# Substitutions in a minibinder against a phosphoglycerate mutase

The surface covered by the binder was a patchwork of short helical stretches and loops on a phosphoglycerate mutase protein from Alphaproteobacteria. One part presented a phenylalanine among charged side chains, another a threonine, leucine and glycine near the amino terminus, and further loops offered both hydrophobic and acidic groups. The binder was a helical protein of 92 residues. All structures and binding outcomes described here were computed predictions, and none was measured in an experiment.

Target sequence: MIYLLRHGETVWNTLGRFQGQKDSPLTTQGIEQADFVAEVLHCELAGDLRSFEMQVSPLGRTRETACRVQRLLPLVSTEDARLMEVTVGSWDGMTKFEIEAEYPGALQGSDIFNWYFKSPDGESFEDACDRAKAWLTRVQRPTVAISHGLFGRIMRGVYAGLSKREMLELPVPQDGLYRLHEGEISYIDG

Starting binder: MSDALLDFFANESNLQWFLEDVENQDRAYLKSLGIDESSPDYQRFAAQVKKLEQEFIAEVPRAKNKEEFREAYDNFYREKKELLHALERKRR

In silico complex, binder last:
């Protein structure tokens, strides 16, 4: 059983910047989201807390979210780089229009779901899927995982056996969590 | 490098591309929450976003430097994000 969380809202989320493997701090709302999700998670794990471990992406925003969760749920926690967001390489931290201004035509033929993989020095879709598979096969016990938007889509898609298009179109909420259990995915928001 | 943003938005086609891209992102996001284009909530949101876009369009040519442009962009995007947050809260 896996509970998958996206980090709380960050400053760059409010500005339309794709963070990749760069970082910005949680907003006040991002902290509130993390605290709320911690309460939802507390109710989900009730009485079974000791069987769970927490695994956290080592990026600052996921660490901040994990700190908020641990204030309520003192889970054994480790960092795992397999949970990091997809990097778009030199495009990390940019908006789509900054990319087009600096690299005219770079996003030609892309859409709002697949533009991430147009980067010439970013992680490929296939490598991101392989990371997700590698992490999923190493889960040995009930786990709370704190990760990101785009990688969270890929994780859920790999888990459920979705096509590339289906997984990239999945929602990326910050005020709830996903339960991955026995081949099924459920969204839980309190 | 620093002037690329001002040069990009001096072209009306680029500004239009940007606004359409933002609208497409919002449309897809709201659809994932069960709010499609036929919804009265979506129609109100879209009208409010059009007002924000008009304000942004008016501010872009007044920006004298990268910092003034970024301030106009940040205000636009943040205000739009708040409209999205309001719809999210309504769904709860």
């Amino acid at each position: 059983m896996i509970y998958l969380l996206r980090h709380g809202e960050t400053v760059w989320n409010t500005l339309g910047r794709f963070q990749g493997q760069k970082d910005s701090p949680l907003t006040t709302q991002g902290i509130e989201q993390a605290d709320f999700v911690a309460e939802v998670l507390h109710c989900e794990l009730a009485g079974d807390l000791r069987s769970f471990e927490m695994q956290v992406s080592p990026l600052g925003r996921t660490r901040e979210t994990a700190c908020r969760v641990q204030r309520l749920l003192p889970l054994v926690s480790t960092e795992d780089a397999r949970l990091m967001e997809v990097t778009v390489g030199s495009w990390d931290g940019m908006t789509k229009f900054e990319i087009e201004a600096e690299y005219p035509g770079a996003l030609q033929g892309s859409d709002i779901f697949n533009w991430y993989f147009k980067s010439p020095d970013g992680e490929s879709f296939e490598d991101a899927c392989d990371r997700a598979k590698a992490w999923l096969t190493r889960v040995q016990r009930p786990t709370v995982a704190i990760s990101h938007g785009l990688f969270g889509r890929i994780m859920r898609g790999v888990y459920a056996g979705l096509s590339k298009r289906e997984m990239l179109e999945l929602p990326v909420p910050q005020d709830g969590l996903y339960r991955l259990h026995e081949g099924e995915i459920s969204y839980i928001d309190g | 490098m620093s002037d690329a943003l001002l040069d990009f938005f001096a072209n009306e086609s680029n500004l239009q591309w940007f606004l359409e891209d933002v609208e497409n992102q919002d449309r897809a996001y709201l659809k994932s929450l069960g709010i499609d284009e036929s919804s009265p909530d979506y129609q109100r949101f879209a009208a409010q976003v059009k007002k924000l876009e008009q304000e942004f369009i008016a501010e872009v040519p007044r920006a004298k430097n990268k910092e003034e442009f970024r301030e106009a962009y940040d205000n636009f995007y943040r205000e739009k994000k708040e409209l999205l947050h309001a719809l999210e809260r309504k769904r709860r």

In the starting complex, binder helices 1 and 2 lay against the target segment from K96 to A101, with helix 2 continuing to target I112 and F113. Binder helix 4 ran from target F97 across T14, L15 and G16, and the binder's last residue reached target D175. Each new design was made from the best one so far, called the incumbent, and compared with it.

## F8→W/D21→N/R70→Q

With F8→W/D21→N/R70→Q swapped in, the protein ended up a far weaker binder by prediction. In the incumbent, F8 on helix 1 rested against target E100 and A101, D21 on helix 2 formed a salt bridge with target K96, and R70 on helix 4 formed another with target E98, although it lay near the like charge of target R17.

The substitutions enlarged the ring and neutralized both charges. Crowding or lost ion pairs could have been responsible, but the variant could not be placed reliably on the target, and no single change could be blamed. The starting design was retained.

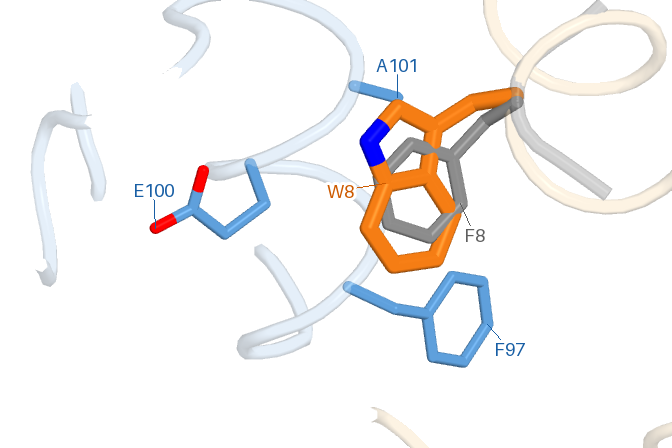
F8→W near target F97, E100 and A101, with the variant laid onto the earlier pose, the old side chain in gray, the new one in orange and target residues in blue. Here and below, any dashes link polar atoms that lie close in one sampled model; a bond that most other predictions lack is treated as absent in the text.

## Y77→F/R78→N/R92→Y

In the case of Y77→F/R78→N/R92→Y, affinity was expected to decrease sharply. On binder helix 4, Y77 had covered target T14, L15 and G16, while R78 only grazed T14 and L15. The binder's terminal R92 had lain against target F36 and held D175 through a salt bridge and a hydrogen bond to its backbone.

A hydroxyl and two positive charges disappeared together, and no dependable bound arrangement emerged to show which loss mattered. The substitutions were discarded.

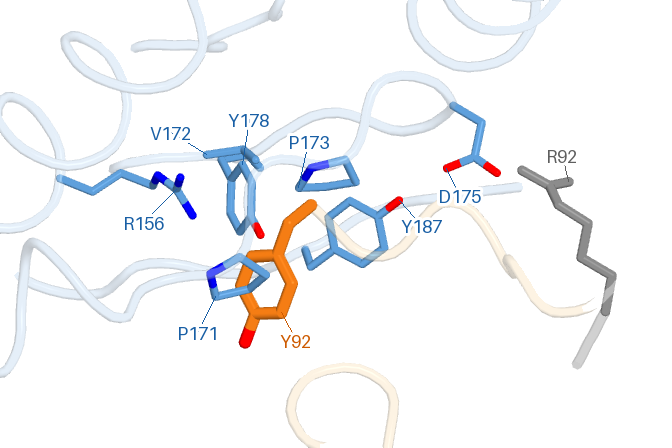
R92→Y, with the variant laid onto the earlier pose, near target residues including P173, D175 and Y187.

## F8→N/F9→V/R78→D

When F8→N/F9→V/R78→D was tried, modelled binding dropped steeply. Binder F8 and F9 had given helix 1 an aromatic face, with F8 against target E100 and A101 and F9 against target F97. Asparagine and valine offered much less nonpolar surface, while aspartate reversed the charge at binder position 78, on the fringe of target T14 and L15.

Poorer burial of the target helix was a plausible cause, but the changes were not separated and the variant's placement was uncertain. The starting design remained the incumbent.

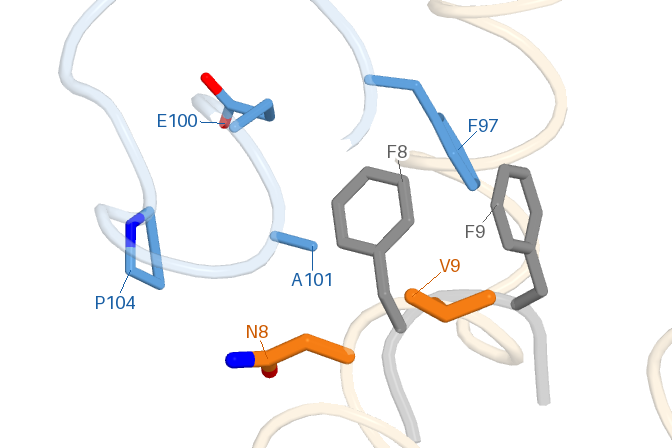
F8→N/F9→V beside target F97, E100, A101 and P104.

## N24→Q

N24→Q, compared with the incumbent, was predicted to enhance affinity. On binder helix 2, N24 had scarcely reached target I112, whereas Q24 settled against it. Glutamine carries the same amide on a chain longer by one methylene, and that extra reach probably accounted for the gain. Although binder R92 lost its contact with target F36, this design became the incumbent.

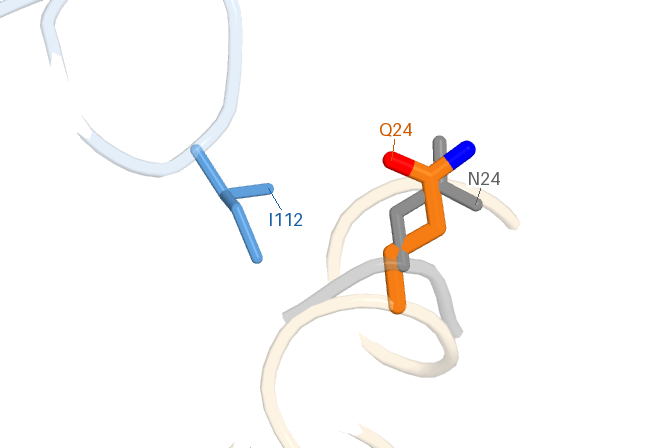
N24→Q beside target I112.

## K81→Y

Put simply, K81→Y made the binder stick more tightly in the prediction. K81 on helix 4 had leaned on target T14. Tyrosine kept that contact and added a hydrogen bond to the backbone of target N13, suggesting that a rigid ring with a polar tip suited this site better than a flexible cation.

Elsewhere, binder S32 met target P171, binder H85 packed against target E9, and binder E88 hydrogen-bonded to target Q33. Binder F69 and Y73 lost contact with target F97 and T95, respectively. K81→Y was carried forward with N24→Q.

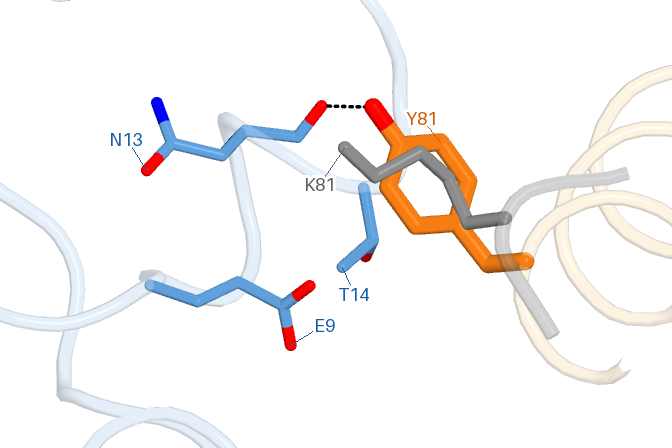
K81→Y beside target E9, N13 and T14.

## R92→A

Swapping in R92→A left a weaker predicted binder. In this incumbent, the terminal R92 was once again lying against target F36, and alanine made no lasting contact in its place. Binder Y81 also lost its hydrogen bond to target N13, and binder Q24 left target I112.

New contacts, including binder V22 with target F97, apparently did not compensate. The long side chain may have helped to position the end of helix 4, and R92 was kept.

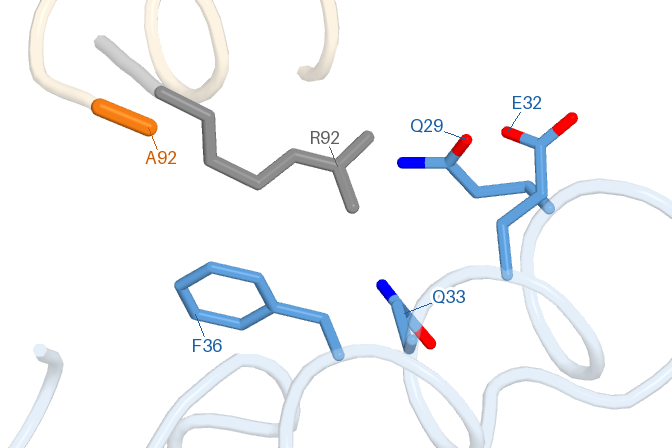
R92→A near target Q29, E32, Q33 and F36.

## L15→V

With the binder substitution L15→V, affinity was expected to stay about where it was. Neither leucine nor valine at this helix 2 position touched the target consistently, so the smaller, β-branched side chain probably had little interface to disturb. The incumbent kept its leucine.

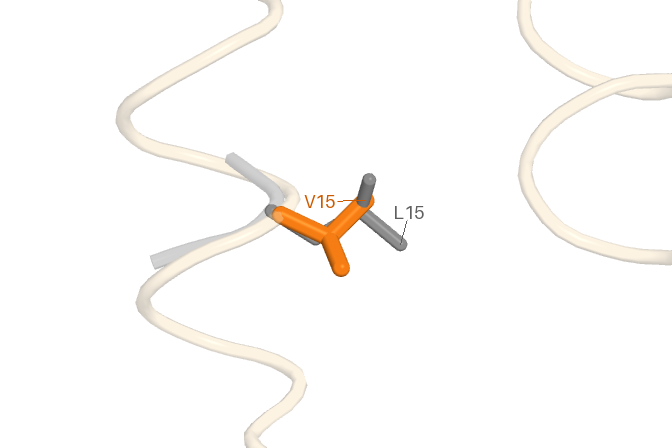
The binder's L15→V, with no target residue close enough to be drawn.

## R92→G

R92→G was tried, and computed binding dropped. Glycine gave up the terminal contact with target F36 and formed no steady replacement. Hydrogen bonds from binder Y81, E88 and R89 to target N13, Q33 and Q29, respectively, also disappeared, although Y81 found a new partner in target E9.

As with alanine, shortening the last side chain seemed to disturb contacts further along helix 4. The substitution was not adopted.

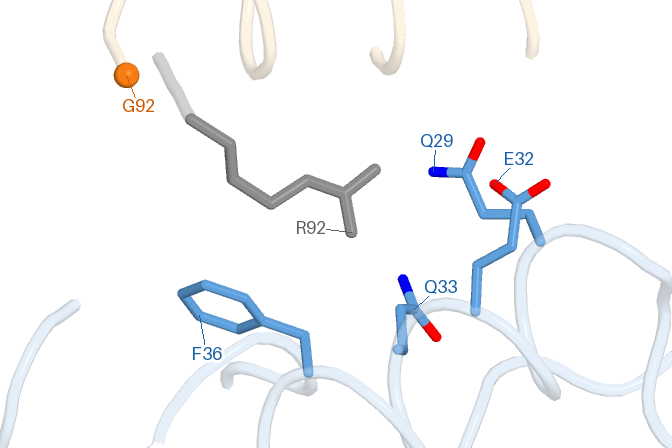
R92→G near target Q29, E32, Q33 and F36.

## Y81→R

Relative to the incumbent, Y81→R was predicted to reduce affinity. Arginine still lay against target T14, but exchanged the hydrogen bond to the target N13 backbone for a salt bridge with target E9. The contacts that binder S32, H85 and E88 had gained alongside tyrosine were lost.

Both lysine and arginine had now fared worse than tyrosine here. The site appeared to value the shape of the ring above a complementary charge, perhaps because an exposed ion pair must compete with water. Y81 stayed.

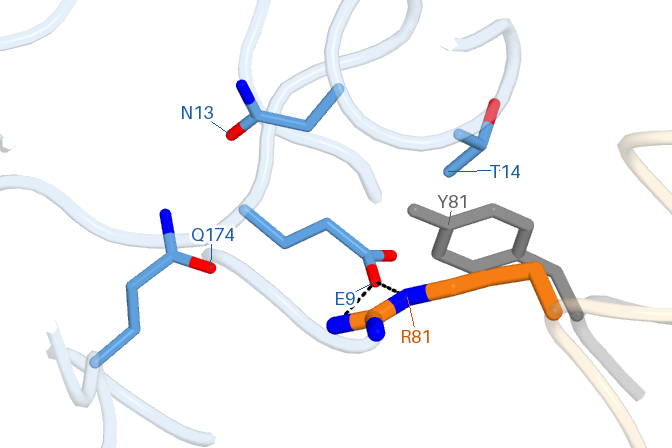
Y81→R among target E9, N13, T14 and Q174.

## E88→R

In short, E88→R loosened the binder's predicted grip. E88, late in helix 4, had hydrogen-bonded to target Q33 while sitting near the like charge of target D175. Reversing the charge might have produced a salt bridge, but arginine merely brushed target E9, Q29, Q33 and D175.

Binder R91 also lost its own salt bridge to D175, possibly because another cation was unwelcome at an already arginine-rich end. The incumbent was unchanged.

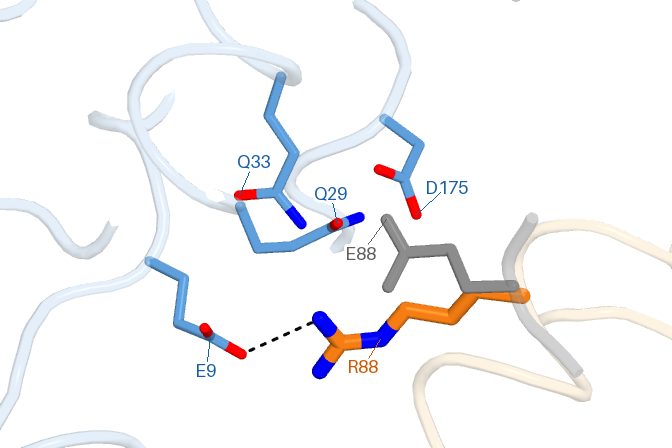
E88→R near target E9, Q29, Q33 and D175.

## F18→V/Q25→D/S32→T

Once F18→V/Q25→D/S32→T was swapped in, the design ended up a far stronger predicted binder. All three positions lay on helix 2. Where F18 had contacted target F97, the smaller V18 fitted against K96, F97 and E100. D25 preserved the contact of Q25 with target I112, adding a hydrogen bond to that residue's backbone and a salt bridge to target K96. T32 gave up the contact of S32 with target P171 and only skimmed target F113.

Binder F8, F9 and L15 gained contacts with target P104, A101 and F97, respectively. Meanwhile, binder L5 and W17 left F97, and binder Y81 lost its hydrogen bond to target N13. Removing a bulky ring may have let the helices settle closer while aspartate secured the lysine, but the individual contributions were not isolated. All three substitutions entered the incumbent.

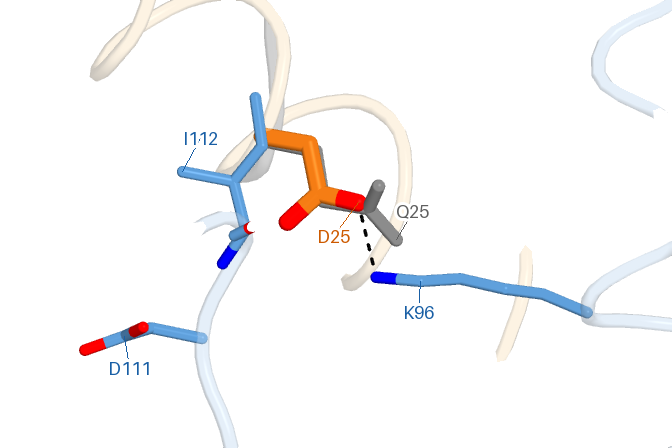
Q25→D beside target K96, D111 and I112, with the old binder laid onto the new pose.

## R92→K

In the case of R92→K, affinity was expected to stay roughly level. The terminal R92 now formed a salt bridge with target D175, whereas lysine made no persistent contact. That bridge therefore seemed dispensable.

The contacts did not explain why lysine was tolerated when alanine and glycine were not. Length or positive charge may have sufficed, although the incumbent had also changed in between. R92 was retained.

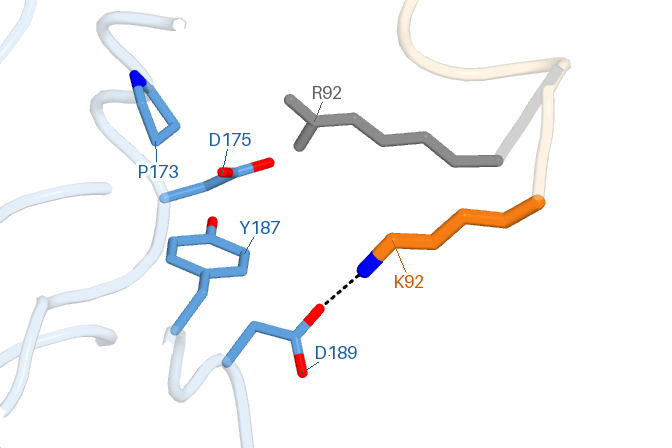
R92→K near target P173, D175, Y187 and D189.

## W17→Q

When W17→Q was tried, modelled binding held about steady. W17 on helix 2 had spread across target E100, L107 and Q108, and glutamine maintained none of these contacts. Binder F9 also left target A101 and binder D21 lost its salt bridge to target K96, while binder V22 gained contact with target F97.

Despite its broad footprint, the tryptophan apparently contributed little on balance. The incumbent stood.

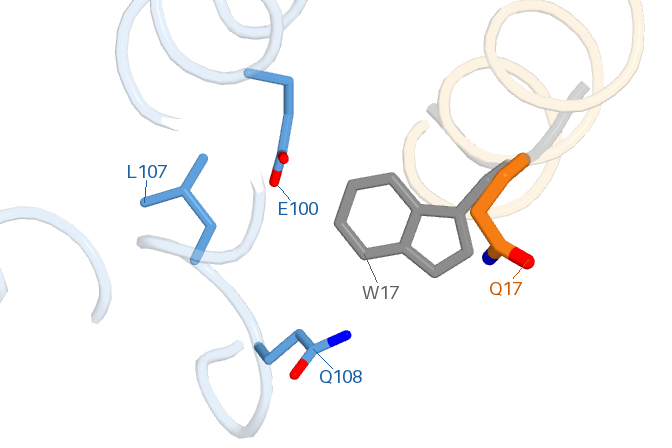
W17→Q beside target E100, L107 and Q108.

## D21→W

D21→W, compared with the incumbent, was predicted to leave affinity much the same. This helix 2 position traded its salt bridge with target K96 for packing against target K96, D111, I112 and W115, plus a hydrogen bond to target S110.

The added surface may have offset the lost charge, or binder D25 may have made a second acid near K96 unnecessary. The substitution was not carried forward.

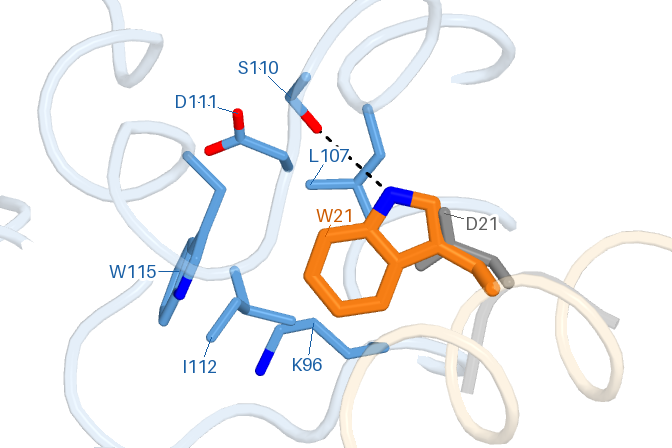
D21→W among target K96, S110, D111, I112 and W115.

## F56→Y

Put simply, F56→Y made the binder stick less tightly in the prediction. F56 reached from helix 3 to target F97, but tyrosine held no stable contact with the target. Binder F9, L15 and W17 also lost contact with target A101, F97 and Q108, respectively.

A hydroxyl is costly to bury without a hydrogen-bonding partner, and here it probably unsettled the nonpolar cluster around F97. The incumbent kept F56.

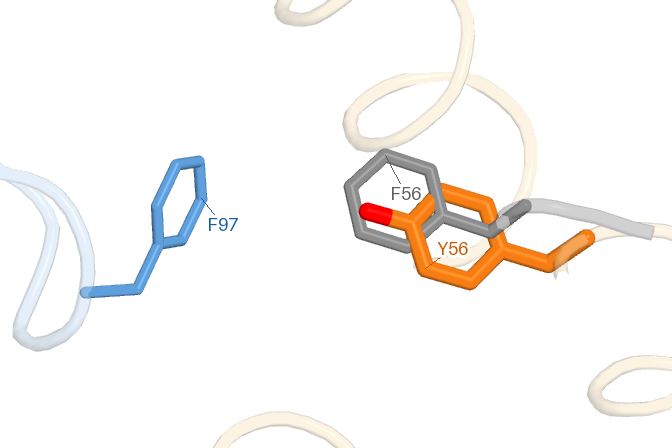
F56→Y beside target F97.

## The final design and what the target favored

The best design was F18→V/N24→Q/Q25→D/S32→T/K81→Y, which was predicted to bind far better than the starting protein and had a confidently modelled interface.

Final binder: MSDALLDFFANESNLQWVLEDVEQDDRAYLKTLGIDESSPDYQRFAAQVKKLEQEFIAEVPRAKNKEEFREAYDNFYREKYELLHALERKRR

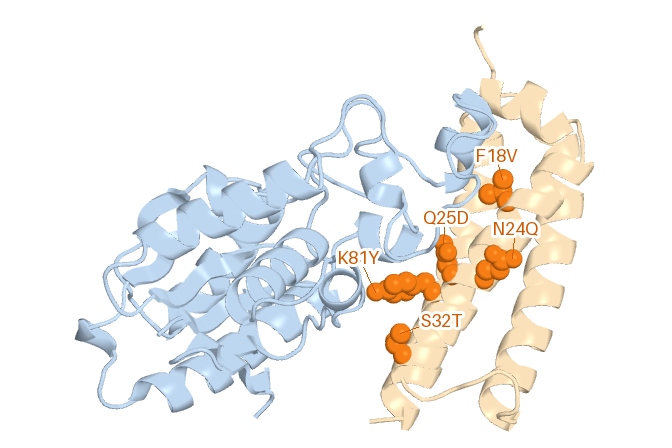
The whole final complex, with the target in pale blue, the binder in pale orange and the side chains that differ from the start as orange spheres.

The predictions favored a nonpolar enclosure for target F97, supplied by binder F9, L15, V18, L19, F56 and Y73, with phenylalanine preferred to tyrosine at position 56. Beside it, the largest gain came from a set combining a small hydrophobic residue at 18, an acid at 25 facing target K96 and the I112 backbone, and threonine at 32. Glutamine was preferred to asparagine at 24, although its contact with target I112 was not evident in the final complex.

On helix 4, binder Y73, Y77 and Y81 covered the target stretch from N13 to G16. Position 81 favored tyrosine, which finally hydrogen-bonded to target E9, over either flexible cation. Position 88 favored glutamate over arginine, and position 92 a long, basic side chain. Binder positions 17 and 21 each tolerated a very different residue.

The changes to avoid, according to the predictions, were a hydroxyl at binder position 56, a positive charge at 81 or 88, and a very short side chain at 92. The combined substitutions involving binder F8, F9, R70 and Y77 were strongly disfavored as well, which argued for preserving those aromatic contacts and the salt bridge to target E98, even though none was tested alone.